Designing a minibinder against a bacterial Group-Specific protein

A leucine on a strand of the bacterial Group-Specific protein lies at the centre of the site considered here, with the helices of a 70-residue minibinder converging on it. All structures and effects on binding described below come from computational prediction, not measurement.

Target sequence: MKTYTGFEAIERMKTNWIKEKNDFFAHTLKKGKHEVFGISSQRIVPSAIGMNFFFENEFVDYEKPLNLEYGEMFVMESSNGKWYGILKEETQTKYYLIMGLKVGEYRFYENGCSFKRYQGRTFRKATDEELEEFERFMVFYKKDRKMDEFKLGDICEREDVLYKVVVQTEDNKFEGVLGCVAINEKDTPVKYFPVKSMELQFCVEDMVG

Starting binder: MLESAFRLAEKYMNPSFVAELRKKAEDPEEVRRMILQYGKENPNVSPKVAKQLAEYLVENIKAYLARRAQ

Here is the predicted structure of the unmutated complex.
């Protein structure tokens, strides 16, 4: 385990959090600002520590459990459900967001939203599947569509094949599936695929010409 | 219909290349040849998708030309 003291510690904390081996406070000096992070509380705490502290003690790297960058996606879970957030800024008590999404209901929030940290909420990085779900939502949202809302005539892709939608998802008998034909095939039987397996490529309303 | 077919092609192929395809719109066999060659030269486009786009675009061009001939 690499240890740092004195000038080595000061240089290291310009780019990383560091802590004493047996201490409950982590330190950083990013952009000339010294911040102290309480490891038990998981919050930034007030500090009056002088620079002699770094010369009198030995430090190791500390990995903050949720080390997020600006624009990084993460997940908040509580008894009220699951949310996706895109980080704007982390403060002592909150994660401020560029945007947020209530999962399941797919309620989308722009500007001025945040997650307050308190007991009963858990925070973690998103999985690859959760990232894909959010990106998929954005494809539909940008086209003024609800999540997974396909319409007759849409062009979608599955496993490197382009399909035209010919049976909508609104048919209750076919909930969760989409009826399709390959775009250049006449008189072929309709194929049915799980809606979740289809990637929207071109909306029918954009084909007006 | 033809314009929407070109706009679909722009989702998969370089817009400047599609602009060259538009210039050849009165020659559907040349358009087919150009798209198939593009698919051979550009790994970012699946050969299957390139073939589908070629046939789709050619069908739309032929329909357009047939309408104009009336």
């Amino acid at each position: 385990m690499k240890t740092y003291t004195g000038f080595e510690a000061i240089e290291r904390m310009k780019t990383n959090w560091i802590k004493e081996k047996n201490d409950f406070f982590a330190h950083t000096l990013k952009k000339g600002k010294h911040e102290v992070f309480g490891i038990s509380s998981q919050r930034i705490v007030p500090s009056a520590i002088g620079m002699n502290f770094f010369f009198e003690n030995e430090f190791v790297d500390y990995e903050k459990p949720l080390n997020l960058e600006y624009g990084e996606m993460f997940v908040m879970e509580s008894s009220n459900g699951k949310w996706y957030g895109i980080l704007k800024e982390e403060t002592q008590t909150k994660y401020y967001l560029i945007m947020g999404l209530k999962v399941g209901e797919y309620r989308f929030y722009e500007n001025g939203c945040s997650f307050k940290r308190y007991q009963g909420r858990t925070f973690r990085k998103a999985t690859d599947e959760e990232l894909e779900e959010f990106e998929r939502f954005m494809v539909f949202y940008k086209k003024d569509r609800k999540m997974d809302e396909f319409k007759l005539g849409d062009i979608c892709e599955r496993e490197d094949v382009l399909y035209k939608v010919v049976v909508q998802t609104e048919d209750n008998k076919f909930e969760g599936v989409l009826g399709c034909v390959a775009i250049n095939e006449k008189d072929t039987p309709v194929k049915y695929f799980p809606v979740k397996s289809m990637e929207l490529q071109f909306c029918v309303e954009d084909m007006v010409g | 219909m033809l314009e929407s077919a070109f706009r679909l092609a722009e989702k998969y192929m370089n817009p400047s290349f599609v602009a060259e395809l538009r210039k050849k719109a009165e020659d559907p066999e040349e358009v087919r040849r150009m798209i198939l060659q593009y698919g051979k030269e550009n790994p970012n486009v699946s050969p299957k998708v390139a073939k589908q786009l070629a046939e789709y675009l050619v069908e739309n061009i032929k329909a357009y030309l047939a309408r104009r001939a009336q």

That leucine, target L162, meets binder Y12 from helix 1 and V49, Q52 and L53 from helix 4. Helix 1 also covers the target's nonpolar I155, F202 and M207, while target E157, E159 and D160 form an acidic edge. Each mutant is made from, and compared with, the best design so far, called the incumbent. All changes are in the binder.

Mutant 1. K48L+E59D alters helix 4, where K48 grazes target D160 and V161, and E59 grazes target N184. This form is predicted to grip the target about as tightly as the incumbent, and is set aside. L48 still brushes D160, while D59 makes no lasting contact, suggesting that neither original side chain contributes much.

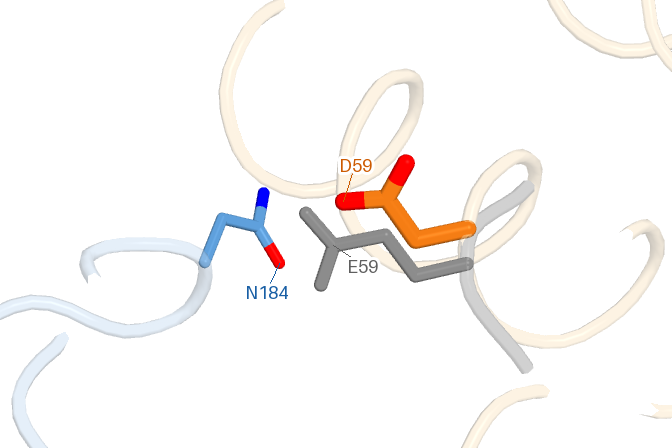
E59D beside target N184, with the old side chain gray, the new one orange and the target blue. Here and below, any dashes link polar atoms that lie close in one sampled model; the text goes by what most predictions agree on, which may be fewer bonds.

Mutant 2. Y12K+Q52W replaces a tyrosine that hydrogen-bonds to target E157 and Q201, and a glutamine that bonds to the backbone of target L162 while lying against V161, L162 and I183. The computed verdict is reduced binding. No reliable pose emerges; lost hydrogen bonds at either position could be responsible.

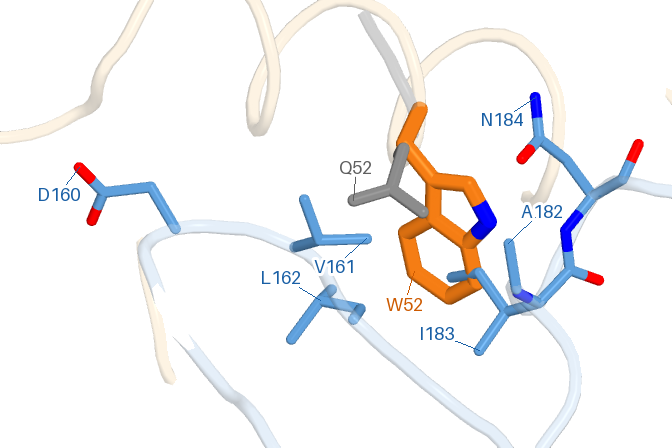
Q52W overlaid on the incumbent's pose, near target V161, L162 and I183.

Mutant 3. E59D alone shortens the acidic side chain that skims target N184. The variant is expected to associate about as readily as the incumbent, and is not kept. D59 only brushes target N184 and K186, as befits an apparently peripheral position.

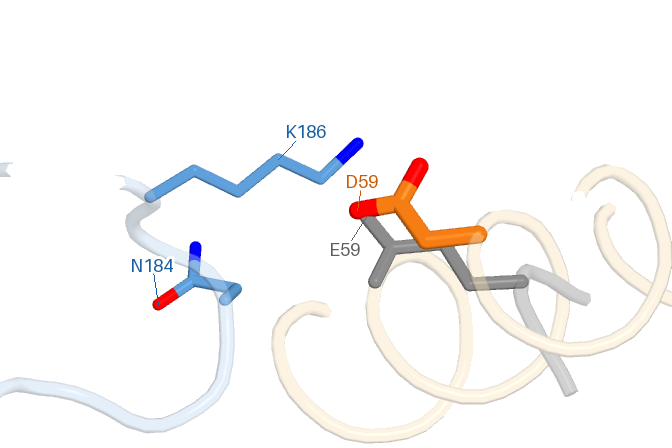
E59D with target N184 and K186.

Mutant 4. S4N+K48R changes a helix 1 serine resting on target M207 and the lysine grazing target D160 and V161. The prediction reads as a large gain in affinity, and this mutant becomes the incumbent. N4 contacts target M207 and V208 and hydrogen-bonds to the V208 backbone, while R48 bonds to the backbone of target E159. Binder K11 loses its bond to the target Q201 backbone. The longer polar side chains probably reach backbone groups their predecessors miss, but neither can be credited alone.

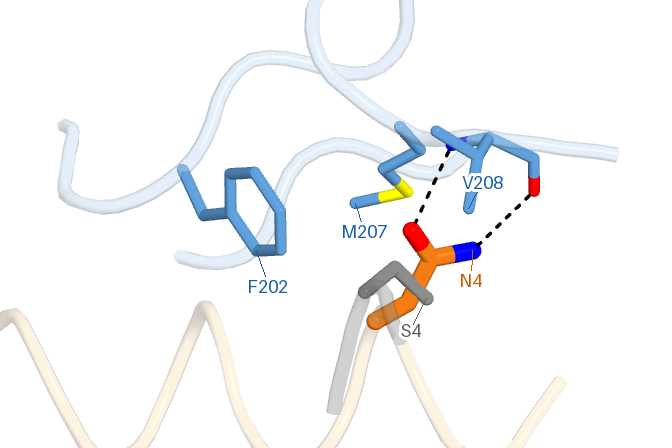
S4N with target F202, M207 and V208.

Mutant 5. Q52W+Y56W puts tryptophans on helix 4, where Q52 bonds to the target L162 backbone and Y56 leans on target I183. This form is predicted to grip far less tightly. It cannot be placed with confidence, perhaps because the bulky rings crowd the surface or because the glutamine's bond is missing.

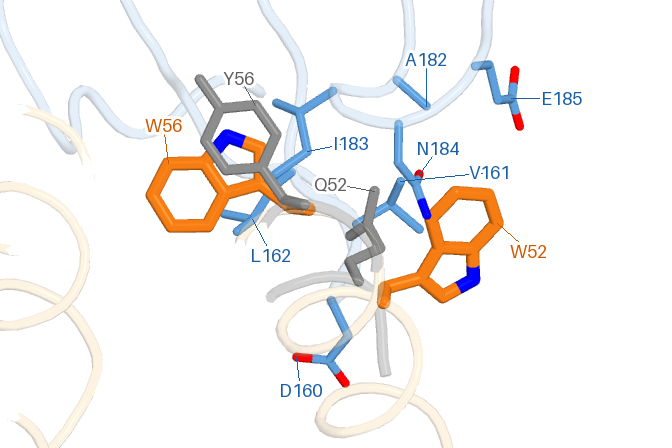
Q52W+Y56W overlaid on the incumbent's pose, near target L162, I183 and N184.

Mutant 6. M1I changes the binder's first residue, which lies in a loop against target V208. The modelled verdict is greatly reduced binding. I1 has no steady contact, although binder Q52 gains packing and a hydrogen bond with target N184. The branched side chain may sit poorly here, but the contacts do not explain so large a loss.

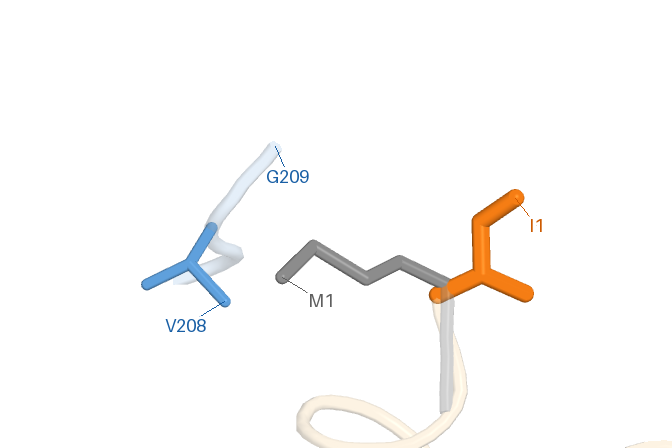
M1I with target V208 and G209.

Mutant 7. K11W replaces a helix 1 lysine in glancing contact with target Q201 and F202. The variant is expected to associate far less readily than the incumbent. No dependable pose results, which suggests that even a lightly engaged position may lack room for a rigid indole ring.

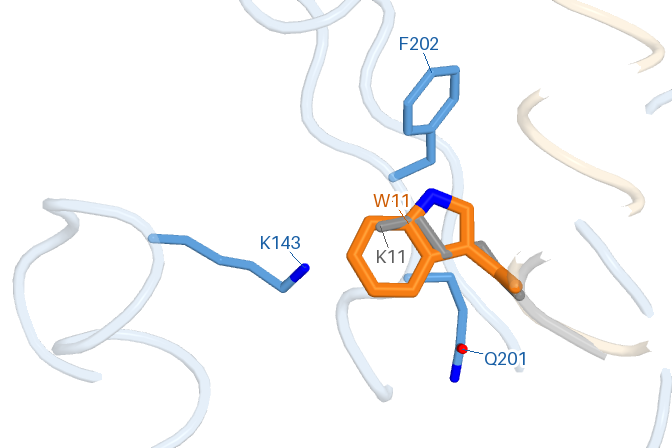
K11W with target K143, Q201 and F202.

Mutant 8. V49I adds a carbon to a helix 4 valine seated on target D160 and L162. The prediction points to a gain in affinity, and the change joins S4N+K48R in the incumbent. I49 keeps both neighbours and also reaches target E157, while binder Q52 gains a hydrogen bond to target N184. The slightly larger side chain probably fills spare space beside L162.

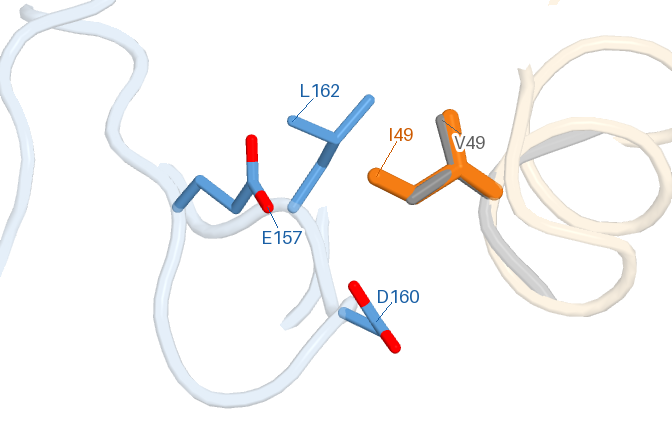
V49I with target E157, D160 and L162.

Mutant 9. M1S+R7M changes M1, which now only grazes target V208, and helix 1's R7, which lies on target F202 and bonds to the D206 backbone. This form is predicted to grip about as tightly, so the incumbent stands. S1 still grazes V208, and M7 keeps F202 without the hydrogen bond. Methionine at position 1 thus seems dispensable in this background, despite the result with isoleucine.

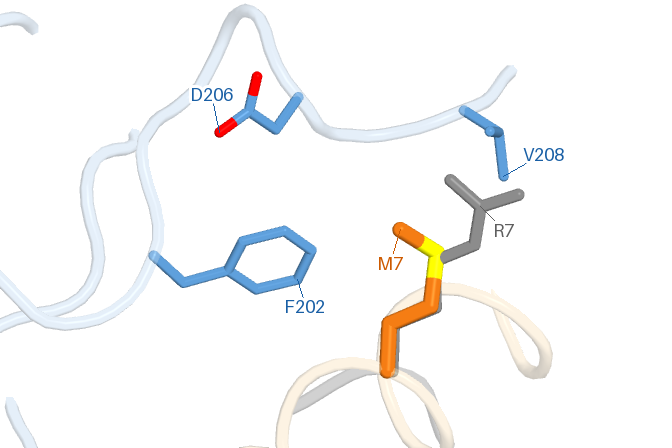
R7M with target F202, D206 and V208.

Mutant 10. Q52E+E59K changes the glutamine bonded to target N184 and the L162 backbone, along with a glutamate that now has no stable contact. The computed verdict is sharply reduced binding, with no trustworthy pose. Glutamate cannot donate a hydrogen bond as glutamine does, and it brings negative charge near target D160. That is a plausible cause, though E59K may contribute.

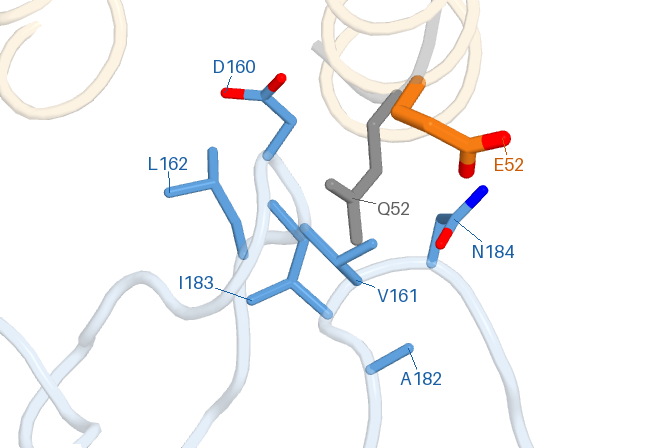
Q52E overlaid on the incumbent's pose, near target D160, L162 and N184.

Mutant 11. Q52H+L53Y replaces the same glutamine and the adjacent leucine, both resting on target L162. The variant is expected to associate much less readily. Its placement is uncertain. Histidine may fail to reproduce the amide's bonding geometry, or tyrosine may be too large for the leucine's space.

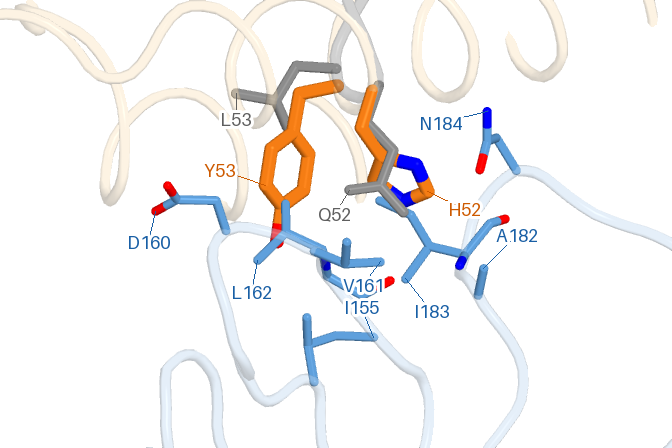
Q52H+L53Y overlaid on the incumbent's pose, near target I155, L162 and N184.

Mutant 12. R7E+Q52W reverses the charge of the arginine touching target F202 and D206, and replaces the amide bonded to target L162 and N184. The prediction reads as a large loss in affinity. No convincing complex forms in the model. Repulsion between E7 and D206 may add to a poor fit of tryptophan, but the effects cannot be separated.

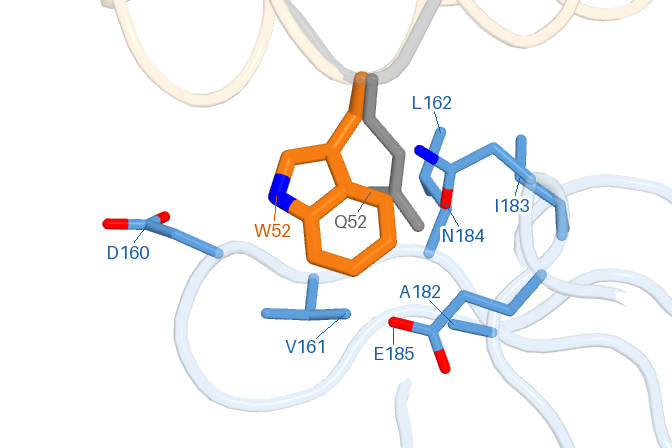
Q52W overlaid on the incumbent's pose, near target V161, L162 and N184.

Mutant 13. R7M alone removes the charged group from the residue that covers target F202 and bonds to the D206 backbone. This form is predicted to hold the target about as tightly, and is not adopted. M7 again lies against F202, so arginine's nonpolar stem probably matters more than its hydrogen bond.

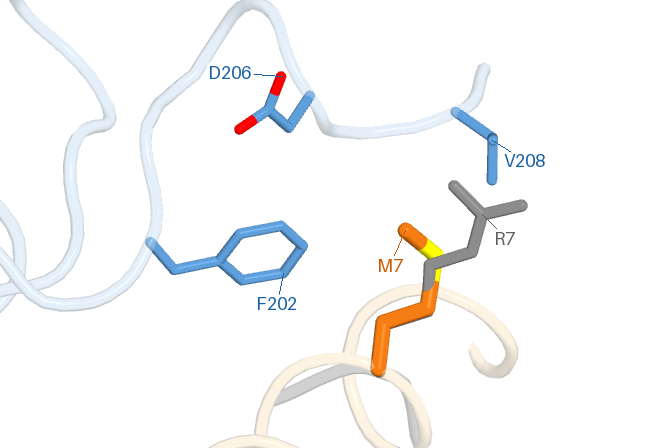
R7M beside target F202, D206 and V208.

Mutant 14. E3Y+N4V alters helix 1, where E3 rests on target V208, and N4 touches target M207 and bonds to the V208 backbone. The modelled verdict is much weaker binding. Y3 meets target G209 instead, and V4 contacts target F202 and M207. Binder K11 leaves F202 to touch target Q201 and bond to its backbone. Losing the asparagine's hydrogen bond is a likely cause, consistent with mutant 4, although position 4 changes alone in neither.

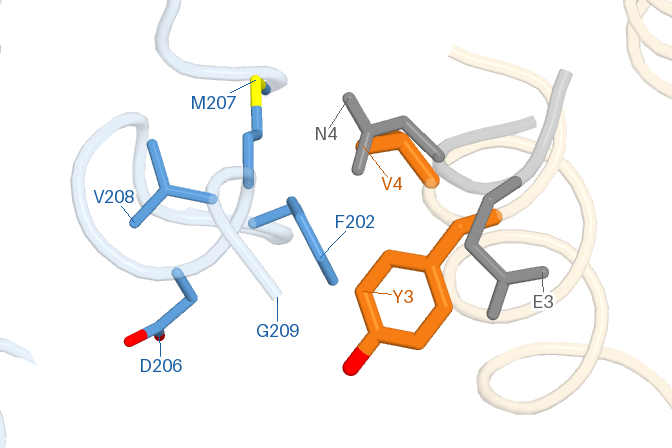
E3Y+N4V with target F202, M207, V208 and G209.

Mutant 15. Q52M puts a nonpolar side chain of similar length in place of the glutamine that touches target V161 and bonds to L162 and N184. The variant is expected to associate far less readily, and has no reliable pose. Here position 52 is isolated, and because size changes little, the amide's hydrogen bonds are probably what is missed.

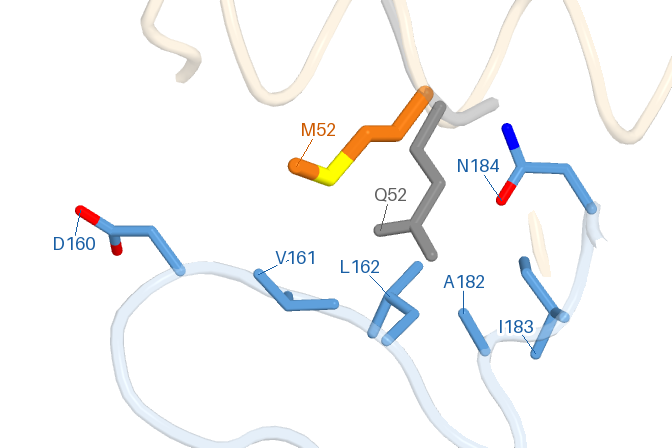
Q52M overlaid on the incumbent's pose, near target V161, L162 and N184.

The best design overall is S4N+K48R+V49I, which has a confidently modelled interface and is predicted to bind far better than the starting binder.

Final binder: MLENAFRLAEKYMNPSFVAELRKKAEDPEEVRRMILQYGKENPNVSPRIAKQLAEYLVENIKAYLARRAQ

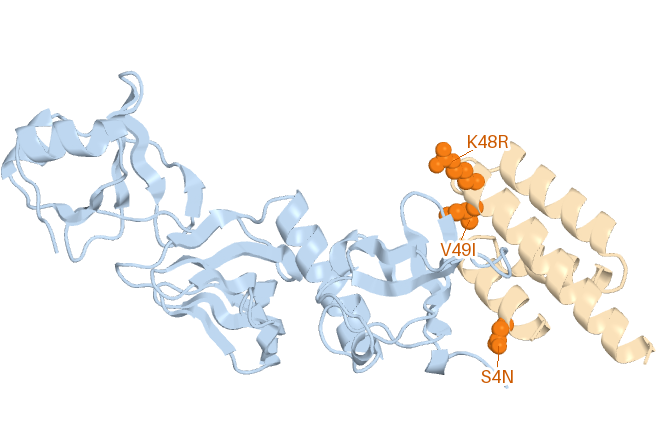
The final complex, with the target pale blue, the binder pale orange and the side chains of S4N+K48R+V49I as orange spheres.

The predictions favor a binder that surrounds target L162 with closely fitting side chains and hydrogen-bonds to its backbone. The clearest evidence supports glutamine at binder position 52, where every replacement accompanies a predicted loss, and isoleucine at 49. In the model, binder Y12 and L53 complete that cluster, L8 covers target I155 and F202, and Y56 covers target I183, although none is tested alone.

Toward the edges, the predictions favor asparagine at binder position 4 together with arginine at 48, both polar side chains able to reach the target's backbone. Position 7 accepts either arginine or methionine across target F202, and position 59 accepts either acid. The changes to avoid are isoleucine at 1, tryptophan at 11 and loss of the amide at 52. Larger rings at 53 and 56, an acid at 7, and tyrosine at 3 with valine at 4 are also suspect, though only on the evidence of paired changes.